Biochemist: The target is an anti-sigma factor antagonist from Actinomycetes: MGEPPHGEPGSQGLDIRRHEADGILVVTVAGEIDADTAPLLKSAVTRAIEDTPRGDRVLDLTAVTFLDSAGLAALVDATERAEERREALRIVVDANRPVIRPIEVTGLDDVLRLYHSVDDALDDTG

The starting design is a 65-residue minibinder: SLEEEAQELSDDLNFLAGLIRNAKRLRAEGKYTPQYQMVLDMLIKQYKIKYAEYVRVKEAIAAQQ

Computed backbone of the complex, before any changes:
Amino acid sequence: MGEPPHGEPGSQGLDIRRHEADGILVVTVAGEIDADTAPLLKSAVTRAIEDTPRGDRVLDLTAVTFLDSAGLAALVDATERAEERREALRIVVDANRPVIRPIEVTGLDDVLRLYHSVDDALDDTG
Amino acid sequence: SLEEEAQELSDDLNFLAGLIRNAKRLRAEGKYTPQYQMVLDMLIKQYKIKYAEYVRVKEAIAAQQ
Repeated sequence: MGEPPHGEPGSQGLDIRRHEADGILVVTVAGEIDADTAPLLKSAVTRAIEDTPRGDRVLDLTAVTFLDSAGLAALVDATERAEERREALRIVVDANRPVIRPIEVTGLDDVLRLYHSVDDALDDTG
Repeated sequence: SLEEEAQELSDDLNFLAGLIRNAKRLRAEGKYTPQYQMVLDMLIKQYKIKYAEYVRVKEAIAAQQ
């Protein structure tokens, strides 16, 4: 067993980008959501909610590779903040096992608004 | 099969135990929030539900003898 022959230390961060689709703000997240990165996710979703005048938002987690208890708590917090404004945070997971499994085993699929795709989430916006 | 169901439940229990340990550790490190407490409570509830289910499946396997 050996180290990679010429690899550099990889990025450990969370990549968060924003774009609009059909007039709806989509926040796309890639990487790991854990105790170190969850504050970044919370800040990005909070800012997205505050920066747009109204409407639902989409959080795309299809490129997330890891989600632990801190990440779950961050998703709950983000959902609650949207609901305080009477808006929905629509969370796209597709078949992304690293995200789906923690959510399903906790029963948070009853709390979080989950979608298979961004298109499905956009179709449900009203 | 019942044996496959028992294995899946056992895997889920192990996964839940890991998430529970992670949540308790973060709380002990002073990273408590109401959302962390809610997640921990839900994890513990689900663990209990899945454990009871696991016991019932194991009993059904034993009864197949």

How does it sit?

Structural biologist: Every structure and outcome here is a computational prediction, with no experimental measurement behind it. Two binder helices meet the target. On the first, Asp12 forms a salt bridge with target Arg101, Phe15 lies against target Arg101, Pro102 and Val105, and Leu19 and Asn22 meet target Asp68 and Ser69. On the second, Gln35, Tyr36 and Val39 line the target helix around Ala73, while Met42, Leu43 and Gln46 cover target Val105 through Leu108.

Biochemist: Call the best design so far the parent. What does the binder mutation Met38Tyr do?

Structural biologist: Predicted binding is about the same. Methionine touches target Val111, whereas tyrosine reaches target Val76 and Leu108, and binder Met42 loses its contact with Leu108. The exchange seems even, and Met38 stays.

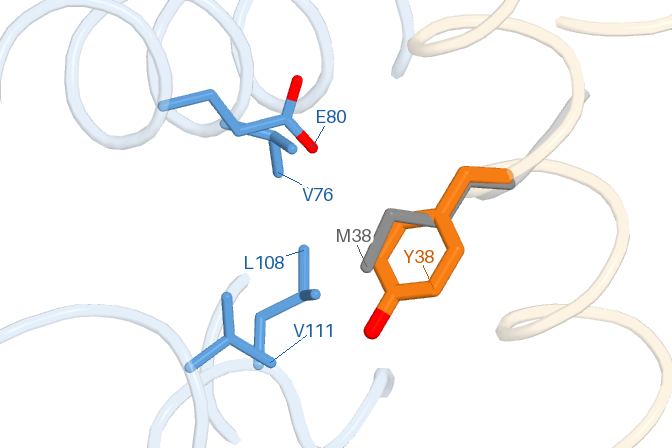
Met38Tyr is shown with the old side chain gray, the new one orange, and target Val76, Glu80, Leu108 and Val111 blue. Only one of the repeated predictions is pictured each time, with dashes for its possible hydrogen bonds; some don't hold up in repeat predictions, and the text doesn't count them.

Biochemist: And Asn22His?

Structural biologist: It is predicted to diminish binding. Asparagine hydrogen-bonds to both the backbone and side chain of target Ser69. Histidine gives those up for a bond to target Asp68. The compact amide probably fits this spot better than a ring, and it is kept.

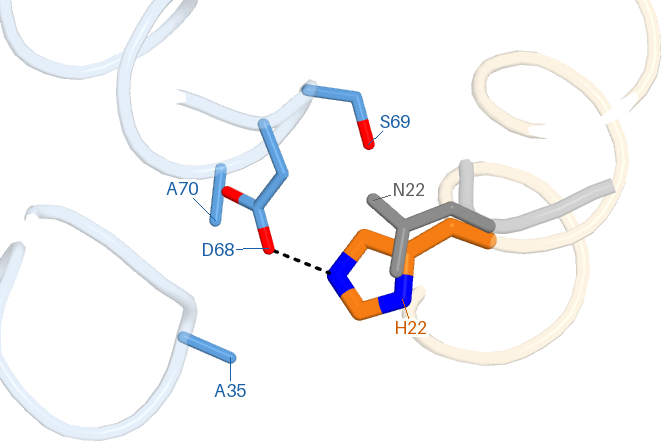
Asn22His is shown with target Ala35, Asp68, Ser69 and Ala70.

Biochemist: What about Lys50Arg, on the second helix?

Structural biologist: That mutant comes out ahead in the prediction and becomes the parent. Lysine has no lasting contact, while arginine grazes target Glu104 and Val105, and binder Met42 picks up target Thr106. Both side chains are positive, and such light contacts do not clearly explain the gain.

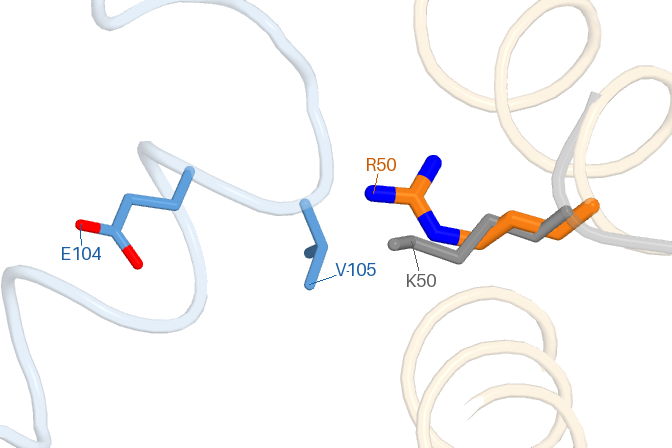
Lys50Arg is shown near target Glu104 and Val105.

Biochemist: How do Phe15Leu and Leu16Ala fare together?

Structural biologist: They give a predicted gain, and both are carried forward. Leu15 covers target Arg101, Pro102 and Val105 as phenylalanine does, but Ala16 keeps only a trace of leucine's contact with Val105. Binder Asp12 gains target Val105, and binder Gln46 gains target Gly107. Binder Asp11 loses its backbone hydrogen bond to Arg101, and binder Met42 leaves target Thr106. Less bulk may let the first helix settle better, though neither mutation can be credited alone.

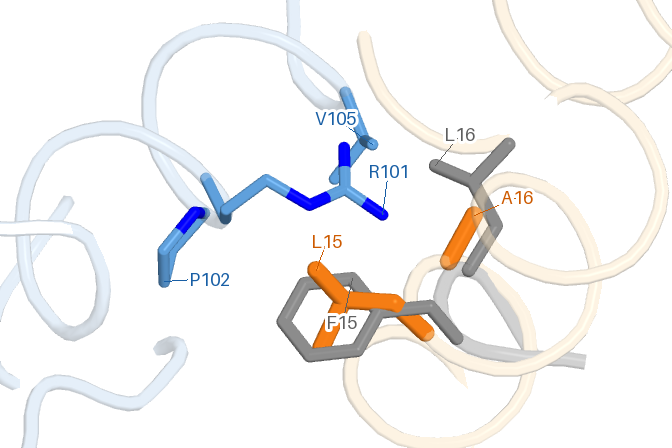
Phe15Leu and Leu16Ala are shown with target Arg101, Pro102 and Val105.

Biochemist: What happens with Asp11Asn plus Val39Trp?

Structural biologist: Predicted binding is far weaker, so neither is kept. In the parent, Asp11 brushes target Arg101 and Val39 nestles against target Leu72 and Ala73. The mutant cannot be placed reliably. Crowding by tryptophan is plausible, but this pair does not separate the two effects.

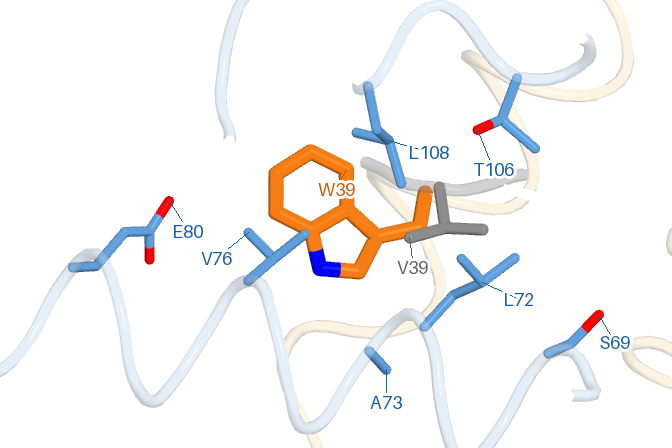
Val39Trp is shown amid target Ser69, Leu72, Ala73, Val76 and Leu108.

Biochemist: And Asp12Pro?

Structural biologist: It is predicted to be harmful, and Asp12 stays. The salt bridge to target Arg101 disappears and contact with target Val105 fades. Binder Gln46 also loses target Thr106, though binder Leu26 gains target Ala70. Proline lacks the backbone hydrogen that helices rely on, so it may distort the first helix besides removing the charge.

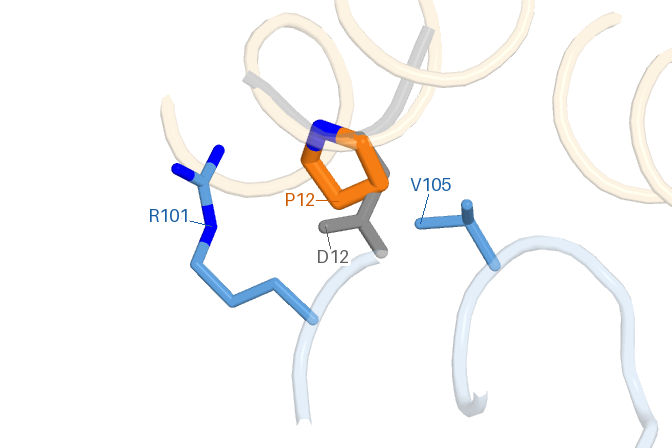
Asp12Pro is shown beside target Arg101 and Val105.

Biochemist: What do Leu19Val and Arg50Asn do as a pair?

Structural biologist: They bring a large predicted loss and are dropped. Leu19 rests on target Asp68 and Pro102, with a backbone hydrogen bond to target Ser69, while Arg50 only skims the surface. The mutant has no dependable bound structure. Valine is shorter and less suited to helices, which makes it my suspect, but neither mutation is isolated.

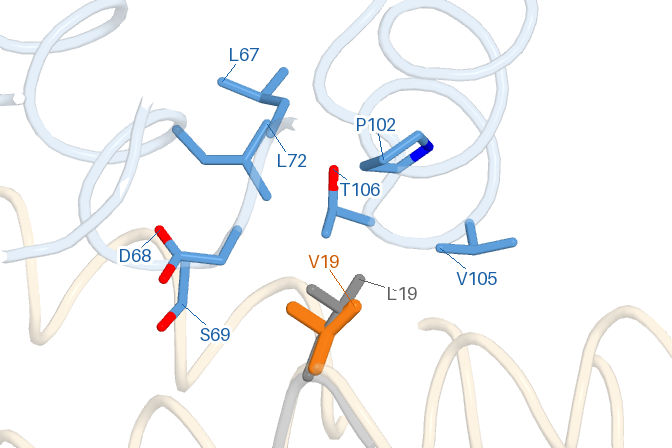
Leu19Val is shown among target Asp68, Ser69, Leu72, Pro102 and Thr106.

Biochemist: How about Leu26Val?

Structural biologist: It is predicted to be harmless, and the parent stands. Leucine touches Ala35 in a target loop, whereas the shorter valine makes no persistent contact. That touch apparently contributes little.

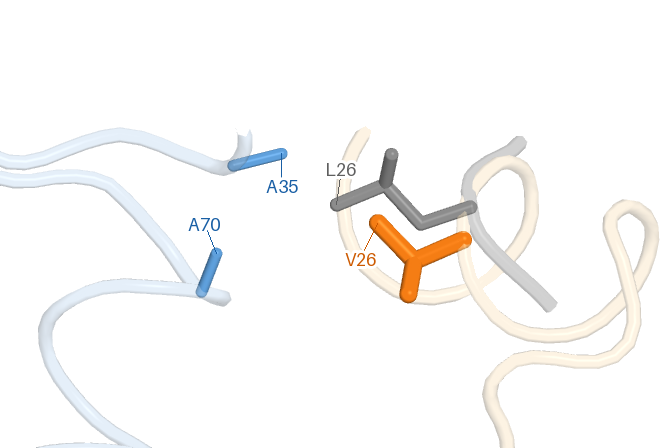
Leu26Val is shown with target Ala35 and Ala70.

Biochemist: And Tyr36Leu?

Structural biologist: This is predicted to boost binding, and it joins the parent. Tyrosine lies on target Ala70 and Ala73, and leucine on Ser69 and Ala73. Along the binder's first helix, Leu19, Asn22 and Leu26 gain contacts with target Leu72, Ser69 and Ala70, respectively. A smaller hydrophobic side chain may let both helices sit closer to this patch of mostly small residues.

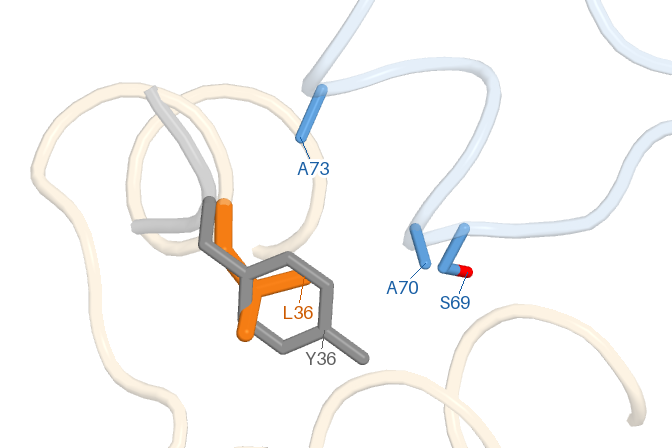
Tyr36Leu is shown against target Ser69, Ala70 and Ala73.

Biochemist: What does Gln46Met change?

Structural biologist: Predicted binding hardly moves, so Gln46 remains. Glutamine lies along target Val105, Thr106 and Gly107, which methionine only grazes. Binder Arg50 meanwhile gains packing and a hydrogen bond to the backbone at Val105, perhaps compensating.

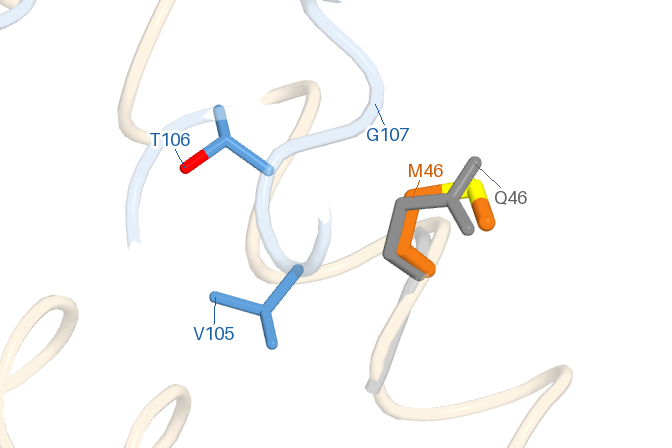
Gln46Met is shown with target Val105, Thr106 and Gly107.

Biochemist: What about Val39Trp alone?

Structural biologist: It comes out far behind in the prediction and is discarded. Valine's fit against target Leu72 and Ala73 gives way to a complex with no trustworthy arrangement. Tryptophan is thus enough for a large predicted loss in this parent, probably because its double ring has no room.

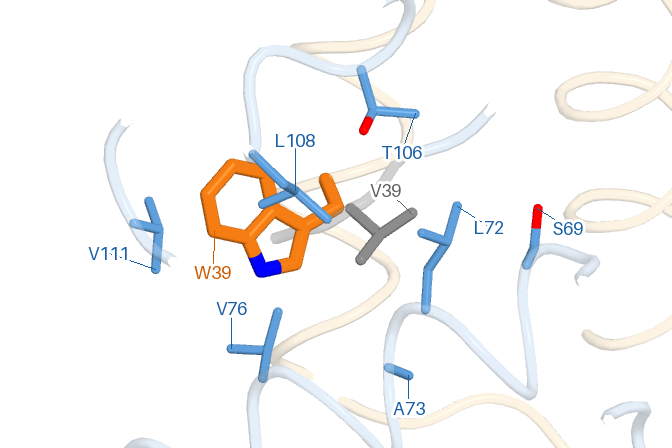
Val39Trp is shown with target Leu72, Ala73, Val76, Thr106, Leu108 and Val111.

Biochemist: And Gln46Glu?

Structural biologist: It comes out level in the prediction, leaving the parent unchanged. Glutamate has nearly glutamine's shape and keeps the contacts with target Val105, Thr106 and Gly107. The site seems to tolerate a negative charge.

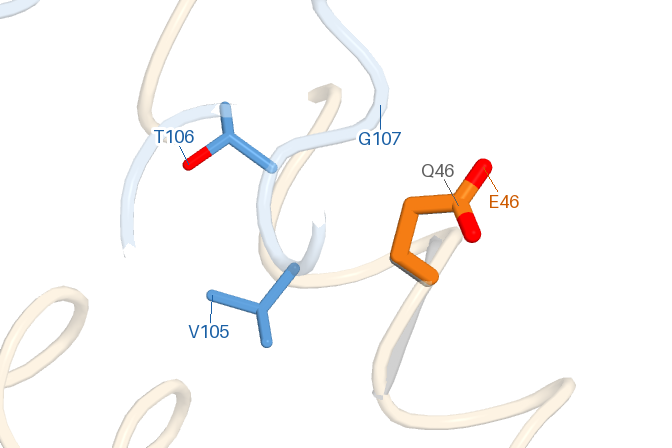
Gln46Glu is shown beside target Val105, Thr106 and Gly107.

Biochemist: How does Arg50Gly fare?

Structural biologist: There is no clear predicted gain or loss, and Arg50 stays. In this parent, arginine hydrogen-bonds to the backbone of target Glu104. Glycine makes no stable contact, and binder Gln46 loses target Thr106. The bond looks dispensable, so arginine's earlier advantage over lysine remains unexplained.

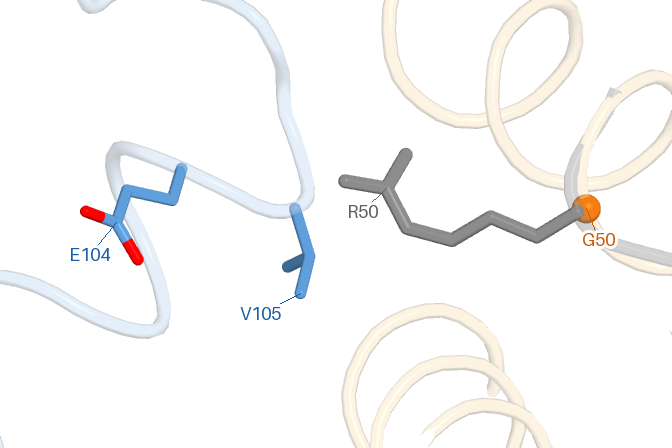
Arg50Gly is shown near target Glu104 and Val105.

Biochemist: What about Asp12Leu?

Structural biologist: Predicted binding is similar, so the parent holds. Leucine keeps contact with target Val105 but loses the salt bridge to target Arg101. Binder Glu8 takes over that bridge, although it comes near the like-charged target Glu104. Binder Arg50 gains a hydrogen bond to the Val105 backbone, while binder Leu19 and Gln46 lose some packing. The substitute bridge and leucine's ease in a helix may explain the contrast with proline.

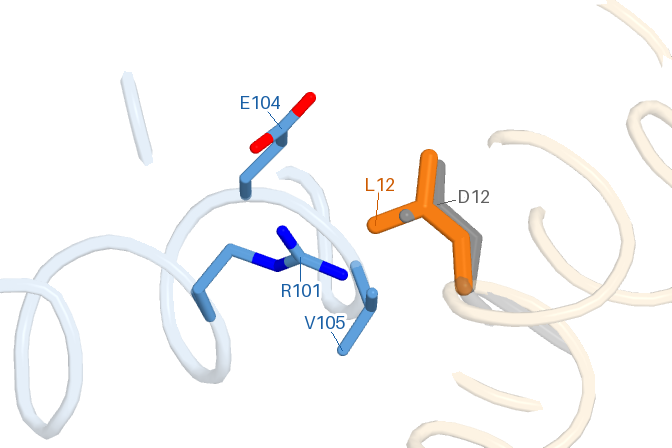
Asp12Leu is shown with target Arg101, Glu104 and Val105.

Biochemist: And Asp11Asn alone?

Structural biologist: It is predicted to be harmless, and is not carried forward. Either residue just brushes target Arg101, so this charge seems unimportant. That further implicates tryptophan in the earlier double mutant.

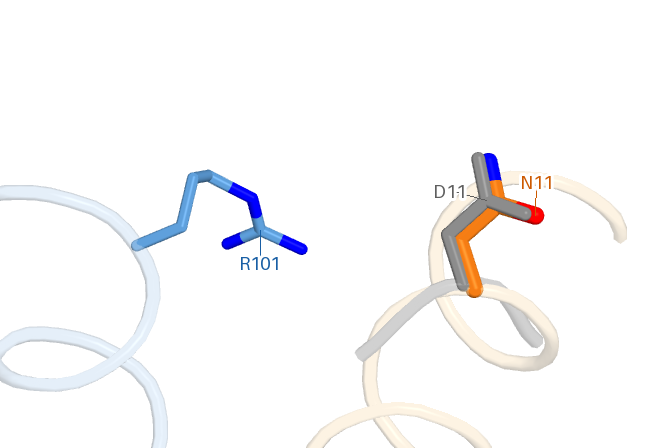
Asp11Asn is shown beside target Arg101.

Biochemist: What does Val39Leu do?

Structural biologist: Predicted binding is weaker, and Val39 stays. Leucine retains target Leu72, loses Ala73, and reaches Ser69, Thr106 and Leu108. Binder Met38 shifts from target Val111 to Val76. Touching more residues need not mean fitting better: as with tryptophan, though less severely, the added bulk probably disturbs the seating.

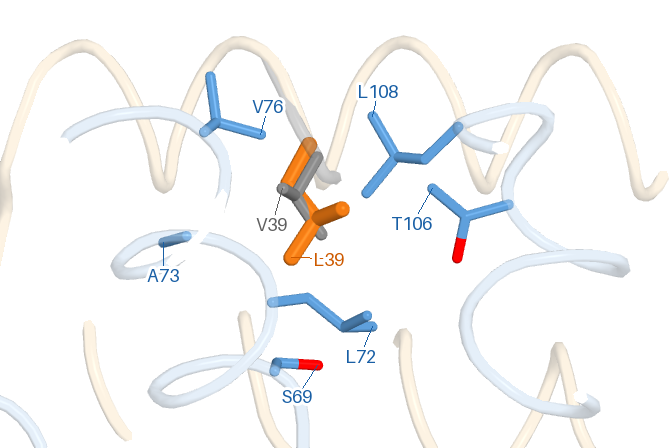
Val39Leu is shown amid target Ser69, Leu72, Ala73, Val76, Thr106 and Leu108.

Biochemist: Which design ranks best overall?

Structural biologist: The one carrying Phe15Leu, Leu16Ala, Tyr36Leu and Lys50Arg, with a confidently modelled interface and far stronger predicted binding than the start: SLEEEAQELSDDLNLAAGLIRNAKRLRAEGKYTPQLQMVLDMLIKQYKIRYAEYVRVKEAIAAQQ

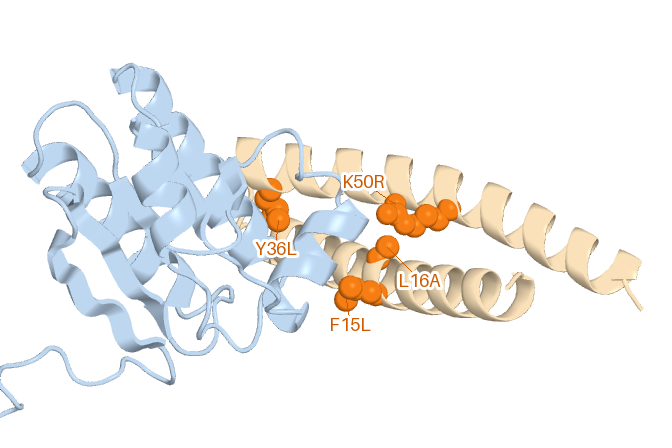
The whole complex is shown with the target pale blue, the binder pale orange, and side chains that differ from the start as orange spheres.

Biochemist: So what does this target want from a binder?

Structural biologist: The predictions favor modestly sized hydrophobic side chains. Binder Val39 and Leu36 suit the target helix from Ser69 to Ala73, Leu19 spans target Leu72 and Pro102, and Leu15 paired with Ala16 suits the patch around target Val105. Among polar contacts, they favor binder Asn22 against target Ser69. Target Arg101 pairs with an acidic residue, for which either binder Asp12 or Glu8 seems to serve.

Binder Gln35 hydrogen-bonds to target Glu80, and binder Met42 and Leu43 cover target Val105 through Leu108, but no mutant tests them. Binder positions 11, 26, 38 and 46 tolerate the substitutions tried, and at 50 arginine beats lysine without appearing essential.

The predictions argue against leucine and especially tryptophan at binder position 39, histidine at 22, proline at 12, and Leu19Val combined with Arg50Asn.